# Side-chain changes in a nanobody designed against an HMA domain

A cysteine near the start of a helix, one of the closely spaced pair typical of heavy-metal-associated (HMA) domains, was the most distinctive residue of this site. The target was an HMA domain-containing protein from Acidobacteriaceae, and the binder was a nanobody (VHH). Nothing was measured at the bench: every structure and outcome here was computed.

Target sequence: MFRRKFLQLATLASAGALAPMDALATVKTATYHVKGFSCITCATGLDTMLAKEKGIQSSKSTYPEGLVKVAYDPKQTNERSIVAFITDLGFTVDSNPA

Starting nanobody: EVQLVESGGGLVQAGESLRLSCAASGSISSFSSMGWYRQPPGKQREGVAAINIFGGTEYAESVKGRFAISKANAKNTVYLQMNSLRPEDTAVYYCKVRSRGTDYWGQGTQVTVSS

Modelled complex:
């Protein structure tokens, strides 16, 4: 009944201690390989638009590689909706998420 | 509903240039994206160029360095500048607009490149 149980519990809680309490238990991460990153503003623009979407906690897009890492609440959104949104902005999503 | 009006196709000799235009009208989202596709004779439709809402572009490998996509945001108009045309660029060229998860297609404009 030792540190391993506390470590597992602390791992689940520590990332969300400074965020809304609901985000602690429900955050998922997905990484996409995205085409259309021909400008530096493409990465910052995509991250800005994703941050406004319901259920998106954060994103980090990398120019020029087109790697897009999204943290989201699966109770509010899903990968299909995230990919559809990225595609609507005019990017092409190549990666096959697991 | 979105309507697309394409123009600028025609018959040219190899090495010449053409500029295609596509004006979109109707119920267009501010987050709409635009692009160009083509269907060569006897072949499937293929992507040529796309431009995202931030101005980022994507090109088919066969046209990189020769074709340039651009848009006039205030006019909802997308352009395709086609330089150094080759006979294999002969196709019907289609404008596509994606708005709110729906793809809208123009009627197509013929581009014929003779040697």
């Amino acid at each position: 009944m030792f540190r391993r149980k506390f470590l597992q519990l602390a791992t689940l809680a520590s990332a969300g201690a400074l965020a809304p309490m609901d985000a602690l238990a429900t955050v998922k991460t997905a990484t996409y390989h995205v085409k259309g990153f021909s400008c530096i503003t493409c990465a910052t623009g995509l991250d800005t638009m994703l941050a406004k979407e319901k259920g998106i906690q954060s994103s980090k897009s990398t120019y020029p590689e087109g790697l897009v890492k999204v943290a989201y609440d699966p109770k509010q959104t899903n990968e299909r909706s995230i990919v559809a949104f990225i595609t609507d902005l005019g990017f092409t999503v190549d990666s096959n998420p697991a | 509903e979105v309507q697309l009006v394409e123009s600028g196709g025609g018959l040219v000799q190899a090495g010449e240039s053409l500029r295609l235009s596509c004006a979109a009208s109707g119920s267009i989202s501010s987050f709409s994206s635009m692009g160009w596709y083509r269907q060569p004779p006897g072949k499937q439709r293929e992507g040529v160029a796309a431009i995202n809402i931030f101005g980022g572009t994507e090109y088919a490998e066969s046209v990189k360095g020769r074709f340039a996509i651009s848009k006039a945001n205030a006019k909802n108009t997308v352009y395709l500048q086609m330089n150094s045309l080759r006979p294999e660029d002969t196709a019907v060229y289609y404008c596509k607009v994606r708005s709110r998860g729906t793809d809208y297609w123009g009627q197509g404009t013929q581009v014929t490149v003779s040697s």

Numbering runs sequentially along each chain and follows no antibody scheme. All changes were in the nanobody, and each mutant was compared with the parent sequence, meaning the best design up to that point.

## 1. Arg98→Gln

With Arg98→Gln in CDR3, the nanobody was expected to be a much weaker binder. The arginine had rested against target Thr87 and Asp88, forming a salt bridge with the aspartate. Glutamine is shorter and neutral, so losing that charge pair was a plausible cause, although the mutant could not be placed reliably on the target. Arg98 stayed.

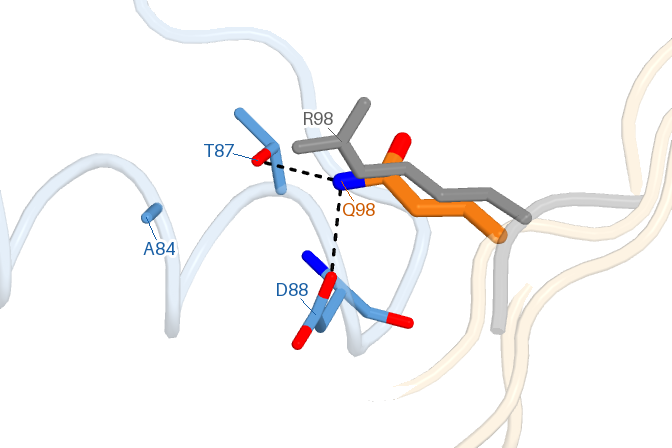
Arg98→Gln near target Ala84, Thr87 and Asp88, with the old side chain in gray, the new one in orange and target residues in blue. Only one of the repeated predictions is pictured each time, with dashes for its possible hydrogen bonds; the description keeps to bonds found in a majority of the models.

## 2. Ser33→Gly and Ile53→Val

Pairing Ser33→Gly in CDR1 with Ile53→Val in CDR2 gave what was expected to be a stronger binder. Ser33 had hydrogen-bonded to the backbone of target Asp88, and Gly33 did so through its own backbone. Val53 preserved the isoleucine's main-chain hydrogen bond and packing with target Leu89. Smaller side chains may have let the backbones fit together more comfortably, but neither change was tested alone. Both were carried forward in the new parent sequence.

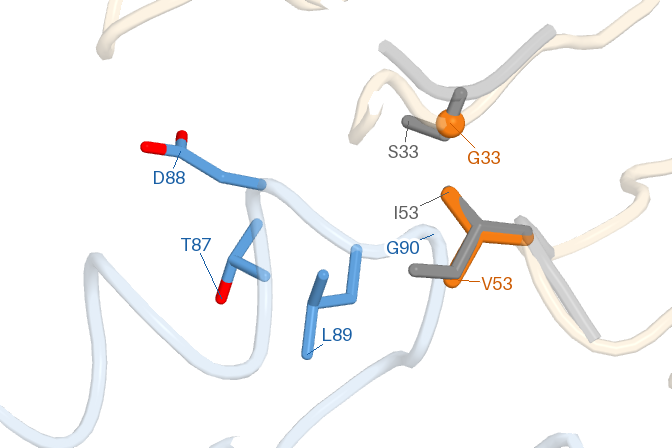
Ser33→Gly and Ile53→Val beside target Thr87, Asp88, Leu89 and Gly90.

## 3. Phe54→Arg

The CDR2 mutant Phe54→Arg was expected to be a far weaker binder and was dropped. The phenyl ring had occupied a largely nonpolar patch formed by target Cys42, Gly45, Leu46, Met49 and Phe91. No trustworthy complex emerged with arginine, which probably matched neither the shape nor the oily character of that surface.

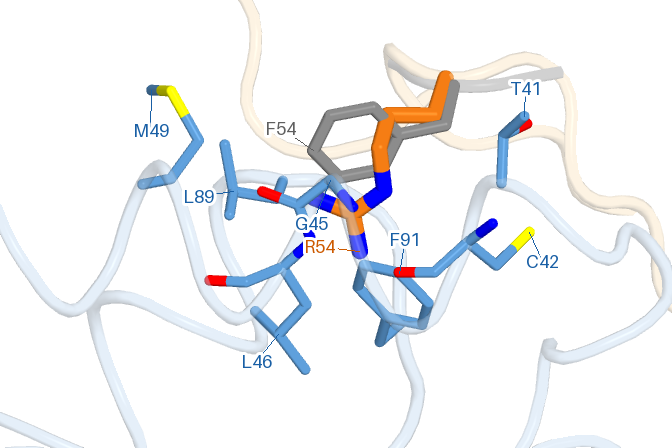
Phe54→Arg laid onto the parent's pose, among target Cys42, Gly45, Leu46, Met49 and Phe91.

## 4. Asn52→Thr and Thr57→Gln

Together, Asn52→Thr and Thr57→Gln in CDR2 were expected to make a much weaker binder. Asn52 had hydrogen-bonded to the backbone of target Gly36 while lying against Gly90 and Phe91, and binder Thr57 had bonded to target Ser38 through backbone and side chain. Either change could have disturbed this polar fit, but the mutant's position was too uncertain to tell. Neither was kept.

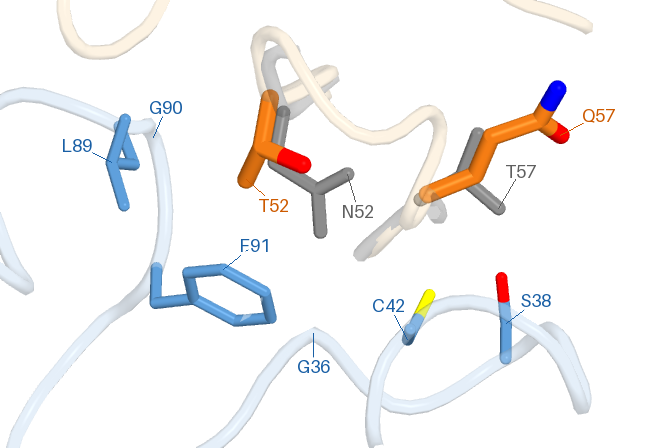
Asn52→Thr and Thr57→Gln superimposed on the parent's pose, near target Gly36, Ser38, Gly90 and Phe91.

## 5. Ser32→Asn and Val53→Phe

After Ser32→Asn in CDR1 and Val53→Phe in CDR2, a weaker binder was expected, so the parent sequence stood. Locally, little differed: Ser32 had grazed target Asp88, Asn32 grazed Leu89 as well, and Phe53 kept the backbone bond and packing with target Leu89.

Farther away, binder Thr57 lost its side-chain bond to target Ser38, and binder Glu58 lost contact with target Lys35 and Thr92. New contacts joined binder Phe54, Glu58 and Arg98 to target Leu89, Gly36 and Thr87, respectively. The added bulk may have shifted the nanobody into a poorer overall fit.

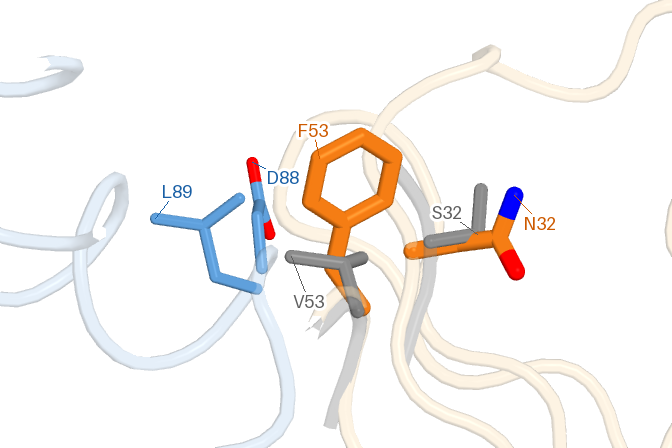
Ser32→Asn and Val53→Phe next to target Asp88 and Leu89.

## 6. Gly55→Ser and Arg98→Lys

The mutant carrying Gly55→Ser in CDR2 and Arg98→Lys in CDR3 was expected to be a weaker binder and was set aside. Position 55 only brushed target Ser38, before and after. Lys98 still lay against target Thr87 and Asp88, but the salt bridge was gone. This suggested that arginine's reach and forked tip mattered beyond its charge, although the serine may have contributed too.

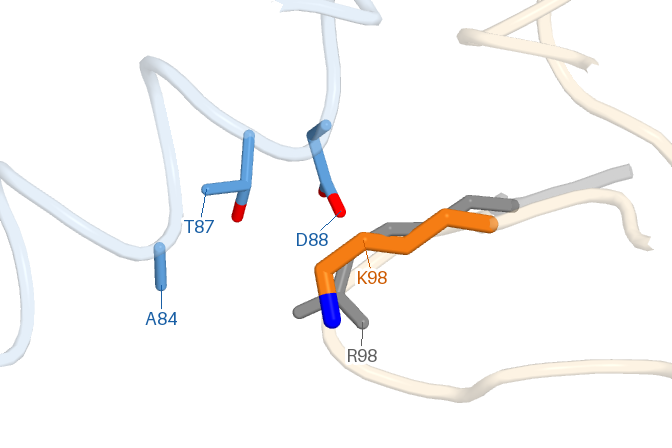
Arg98→Lys facing target Ala84, Thr87 and Asp88.

## 7. Glu58→Thr

Glu58→Thr in CDR2 was expected to yield a far weaker binder. Glutamate had packed against target Lys35 and hydrogen-bonded to Thr92, whereas threonine bonded to the backbone of target Gly36. That was apparently a poor exchange, perhaps because a long, negative side chain suited the space beside the lysine. Glu58 was retained.

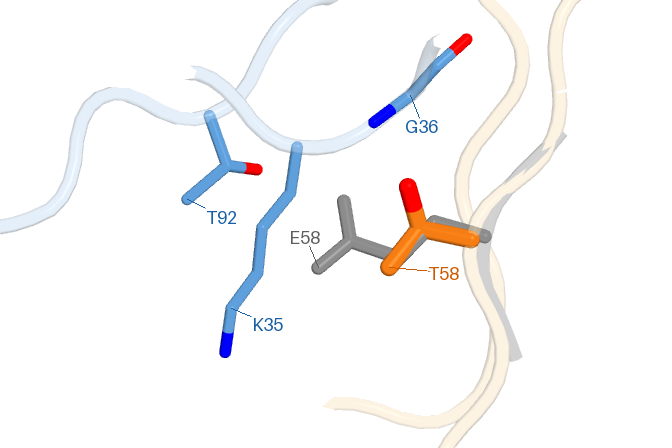
Glu58→Thr with target Lys35, Gly36 and Thr92.

## 8. Phe31→Tyr and Ser32→Val

Changing neighbors in CDR1, Phe31→Tyr and Ser32→Val, produced an expected weaker binder. Phe31 had leaned on target Met49, but Tyr31 gave up that contact and only skimmed target Asp88 and Leu89. Position 32 remained at the fringe of target Asp88. Lost packing between ring and methionine was a likely cause, though the changes were not separated. Both were discarded.

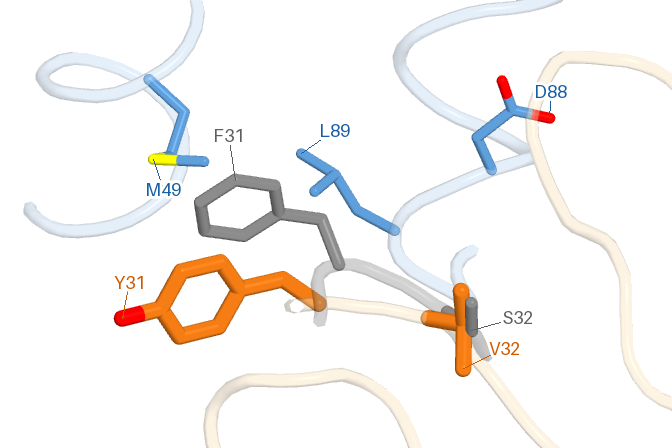
Phe31→Tyr and Ser32→Val near target Met49, Asp88 and Leu89.

## 9. Phe54→Leu

For Phe54→Leu, the expectation was a much weaker binder. The ring's packing between the target's Cys42 helix and Phe91 gave way to a complex with no dependable arrangement. Since leucine is also nonpolar, hydrophobicity alone seemed insufficient, and the patch probably favored a broad, flat ring. Phe54 stayed.

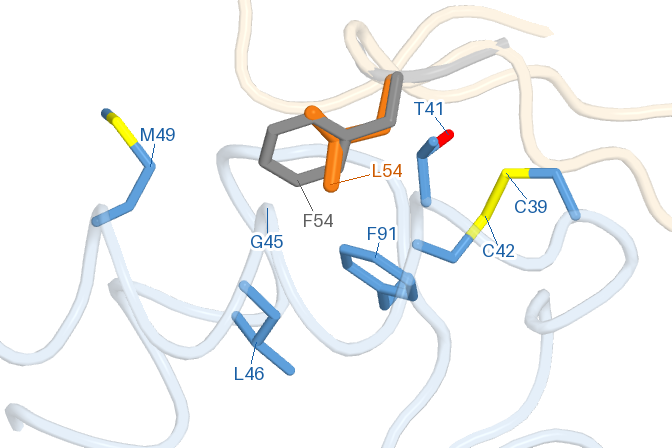
Phe54→Leu placed on the parent's pose, among target Cys42, Gly45, Leu46, Met49 and Phe91.

## 10. Phe31→Val and Asn52→His

Combining Phe31→Val with Asn52→His was expected to give a far weaker binder, and no convincing docking was found. Valine may have fallen short of target Met49, which Phe31 had reached. Histidine may have been too bulky for the asparagine's place by target Gly36, Gly90 and Phe91. The effects could not be disentangled, and neither change advanced.

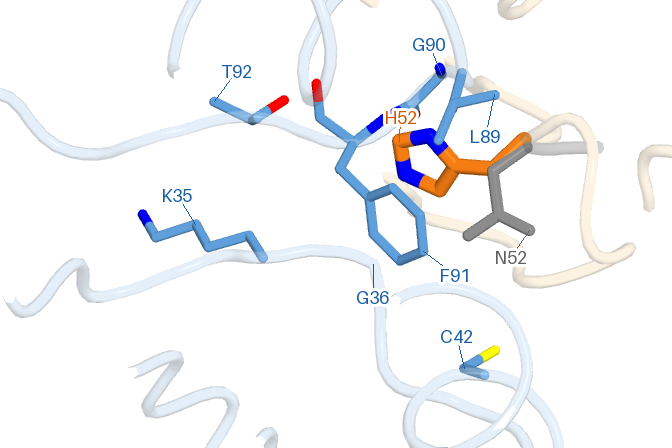
Asn52→His overlaid on the parent's pose, by target Gly36, Gly90 and Phe91.

## 11. Gly56→Pro and Thr57→Asp

With Gly56→Pro and Thr57→Asp in CDR2, the design was expected to be a much weaker binder, and it was dropped. Gly56 had lightly touched target Gly36, Ser38, Cys39 and Cys42, right beside the bonds from binder Thr57 to target Ser38. The mutant's contacts could not be assigned reliably. Proline may have distorted the turn, or aspartate may have brought an unwelcome charge to the interface.

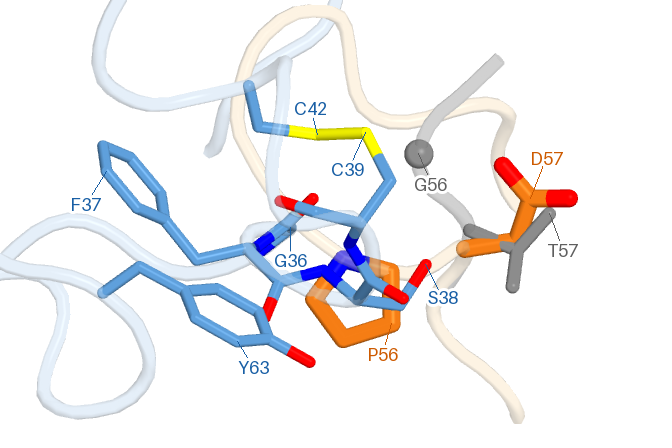
Gly56→Pro and Thr57→Asp laid onto the parent's pose, near target Gly36, Ser38, Cys39 and Cys42.

## 12. Asn52→Ser

Asn52→Ser alone was expected to make the nanobody a far weaker binder, leaving its placement uncertain. Serine is polar but shorter, and probably could not bond to the backbone of target Gly36 while also filling the space against Gly90 and Phe91. This mutant showed that position 52 was sensitive in its own right, and the asparagine remained.

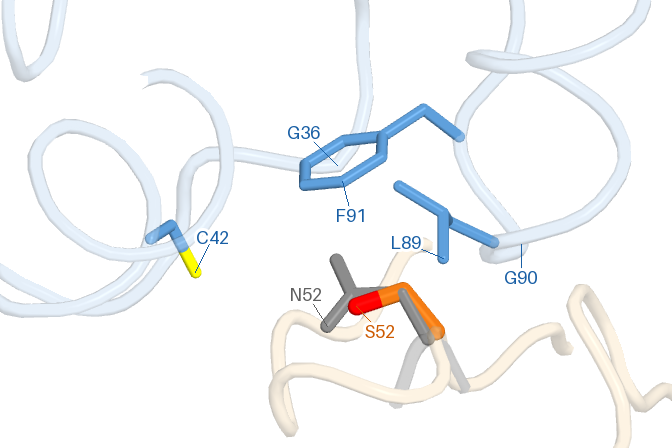
Asn52→Ser superimposed on the parent's pose, with target Gly36, Gly90 and Phe91.

## 13. Glu58→Gln

The Glu58→Gln mutant was expected to be a much weaker binder and was not kept. Glutamine is long enough, in principle, to reproduce the contacts with target Lys35 and Thr92, yet no credible complex formed. Both threonine and glutamine removed the negative charge, which pointed to attraction to the lysine, even though no salt bridge had been modelled there.

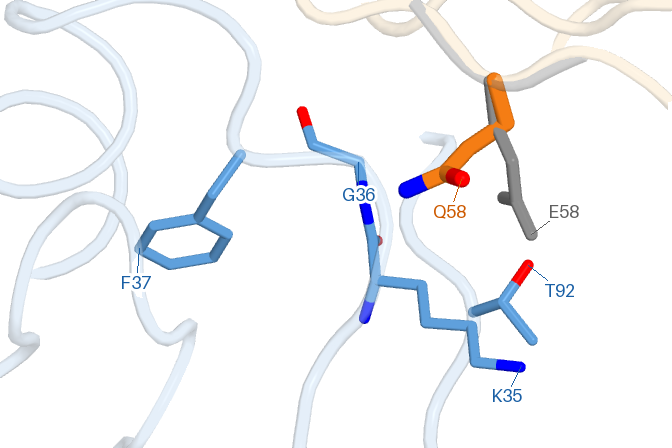
Glu58→Gln set on the parent's pose, beside target Lys35, Gly36 and Thr92.

## 14. Phe31→Leu and Asn52→Gly

From Phe31→Leu plus Asn52→Gly, a far weaker binder was expected. The mutant had no well-defined position on the target. Glycine removed the amide that had bonded to target Gly36, and leucine replaced the ring on target Met49. Given the serine result, the change at 52 might have sufficed, leaving the leucine's effect unknown. The parent sequence was unchanged.

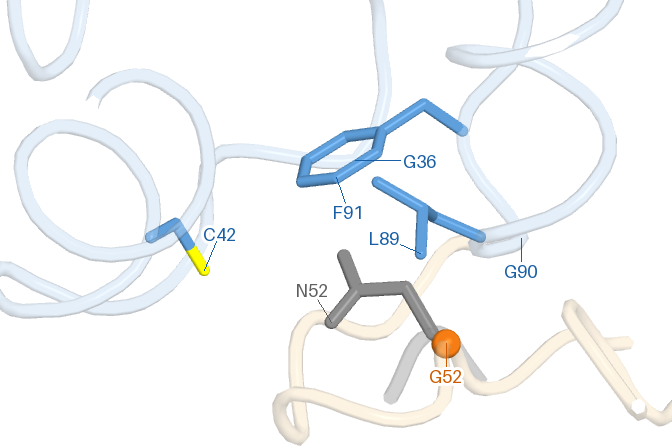
Asn52→Gly overlaid on the parent's pose, near target Gly36, Gly90 and Phe91.

## 15. Thr57→Tyr

Thr57→Tyr was expected to leave the nanobody about as strong a binder as before. The backbone hydrogen bond to target Ser38 survived, while packing against that serine replaced the threonine's side-chain bond. The position thus seemed able to accept a larger side chain with its main chain still engaged. Without a clear gain, Thr57 stayed.

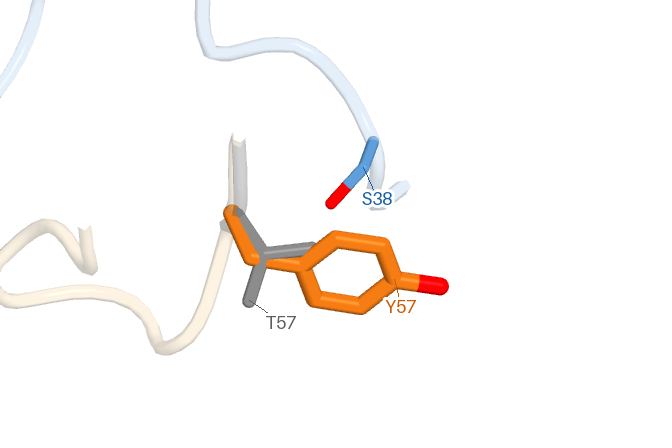
Thr57→Tyr alongside target Ser38.

## 16. Gly101→Asn

The CDR3 mutant Gly101→Asn was expected to be a stronger binder. Glycine had offered a backbone hydrogen bond to target Asp88, and asparagine kept it while also packing against target Ala84, a helical turn away. The gain plausibly came from covering more of that helix without sacrificing the existing bond. Asn101 joined Gly33 and Val53 in the parent sequence.

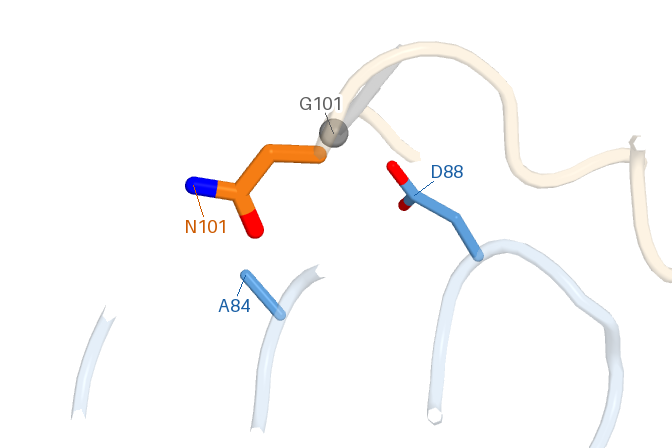
Gly101→Asn beside target Ala84 and Asp88.

## 17. Gly33→Val and Gly55→Ser

Introducing Gly33→Val and Gly55→Ser was expected to produce a much weaker binder, with no reliable binding geometry. Gly33 had bonded backbone to backbone with target Asp88, whereas binder Gly55 had only grazed target Ser38. A branched valine could have obstructed the close approach at 33, but Gly55→Ser was never tested alone and may have shared responsibility. Both glycines were kept.

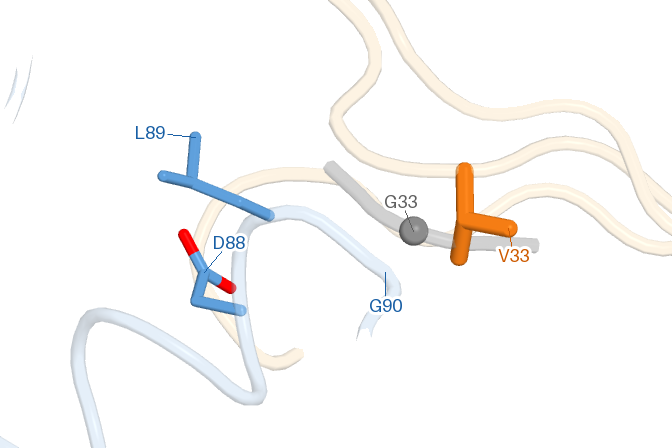
Gly33→Val near target Asp88, Leu89 and Gly90.

## 18. Gly33→Met

On its own, Gly33→Met was expected to give a far weaker binder, so it was discarded. The mutant could not be docked with confidence. Glycine and serine had both allowed a hydrogen bond to the backbone of target Asp88, so the simplest inference was that only a very small residue fitted there.

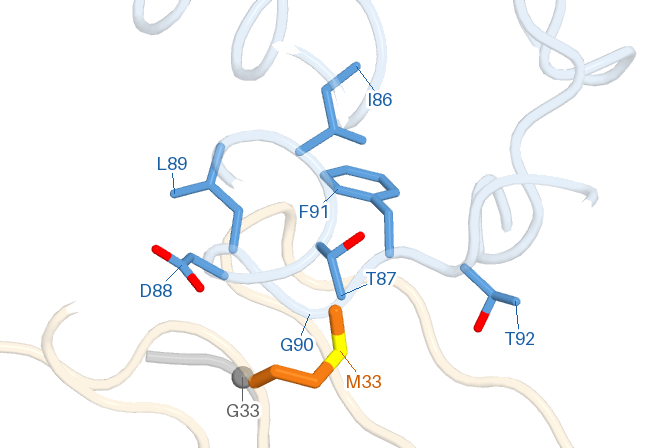
Gly33→Met laid onto the parent's pose, against target Thr87, Asp88, Leu89 and Gly90.

## 19. Phe54→Tyr

With Phe54→Tyr, a much weaker binder was expected. Tyrosine still touched target Cys42, Gly45 and Phe91 and added a hydrogen bond to the Gly45 backbone, but it lost the phenylalanine's packing on target Leu46 and Met49. Accommodating the hydroxyl apparently cost more in nonpolar contact than the bond repaid. Phe54 was retained.

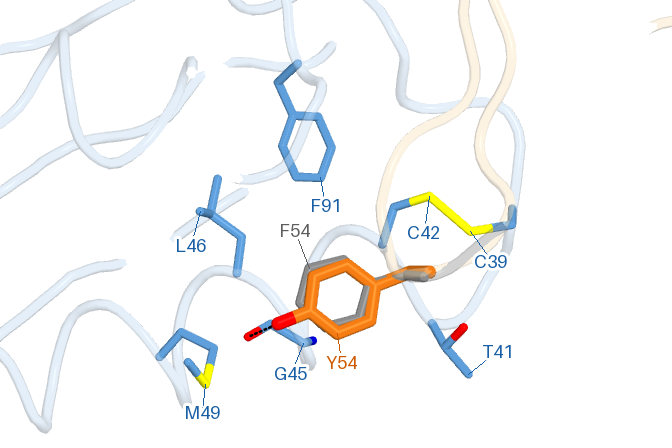
Phe54→Tyr among target Cys42, Gly45, Leu46, Met49 and Phe91.

## What the predictions favored

The best design was mutant 16, carrying Ser33→Gly, Ile53→Val and Gly101→Asn. It was expected to be a far stronger binder than the starting nanobody, although its interface was predicted with only moderate confidence.

Final nanobody: EVQLVESGGGLVQAGESLRLSCAASGSISSFSGMGWYRQPPGKQREGVAAINVFGGTEYAESVKGRFAISKANAKNTVYLQMNSLRPEDTAVYYCKVRSRNTDYWGQGTQVTVSS

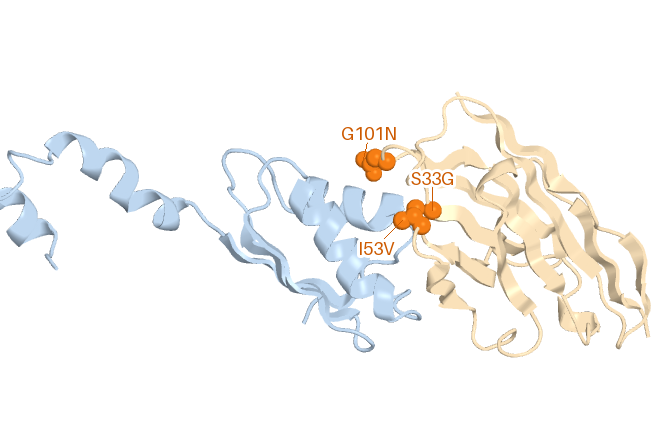
The whole final complex, with the target in pale blue, the binder in pale orange and side chains that differ from the start as orange spheres.

On the target's nonpolar patch, the predictions favored a plain phenyl ring at binder position 54, with Phe31 nearby on target Met49 and, in the final design, Leu89. Along the target's loops, they favored binder Asn52 against the Gly36 backbone and a long, acidic Glu58 beside target Lys35 and Thr92. Around target Asp88 and Leu89, the preferred binder residues were Arg98 for the salt bridge, compact Gly33 and Val53 for backbone pairing, and Asn101 for added contact with target Ala84. The evidence for positions 31 and 53 came only from paired changes, while position 57 tolerated tyrosine.

By the same predictions, the things to avoid were bulk at 33, loss of charge at 58 or 98, and substitutes for Asn52 or Phe54, even chemically similar ones.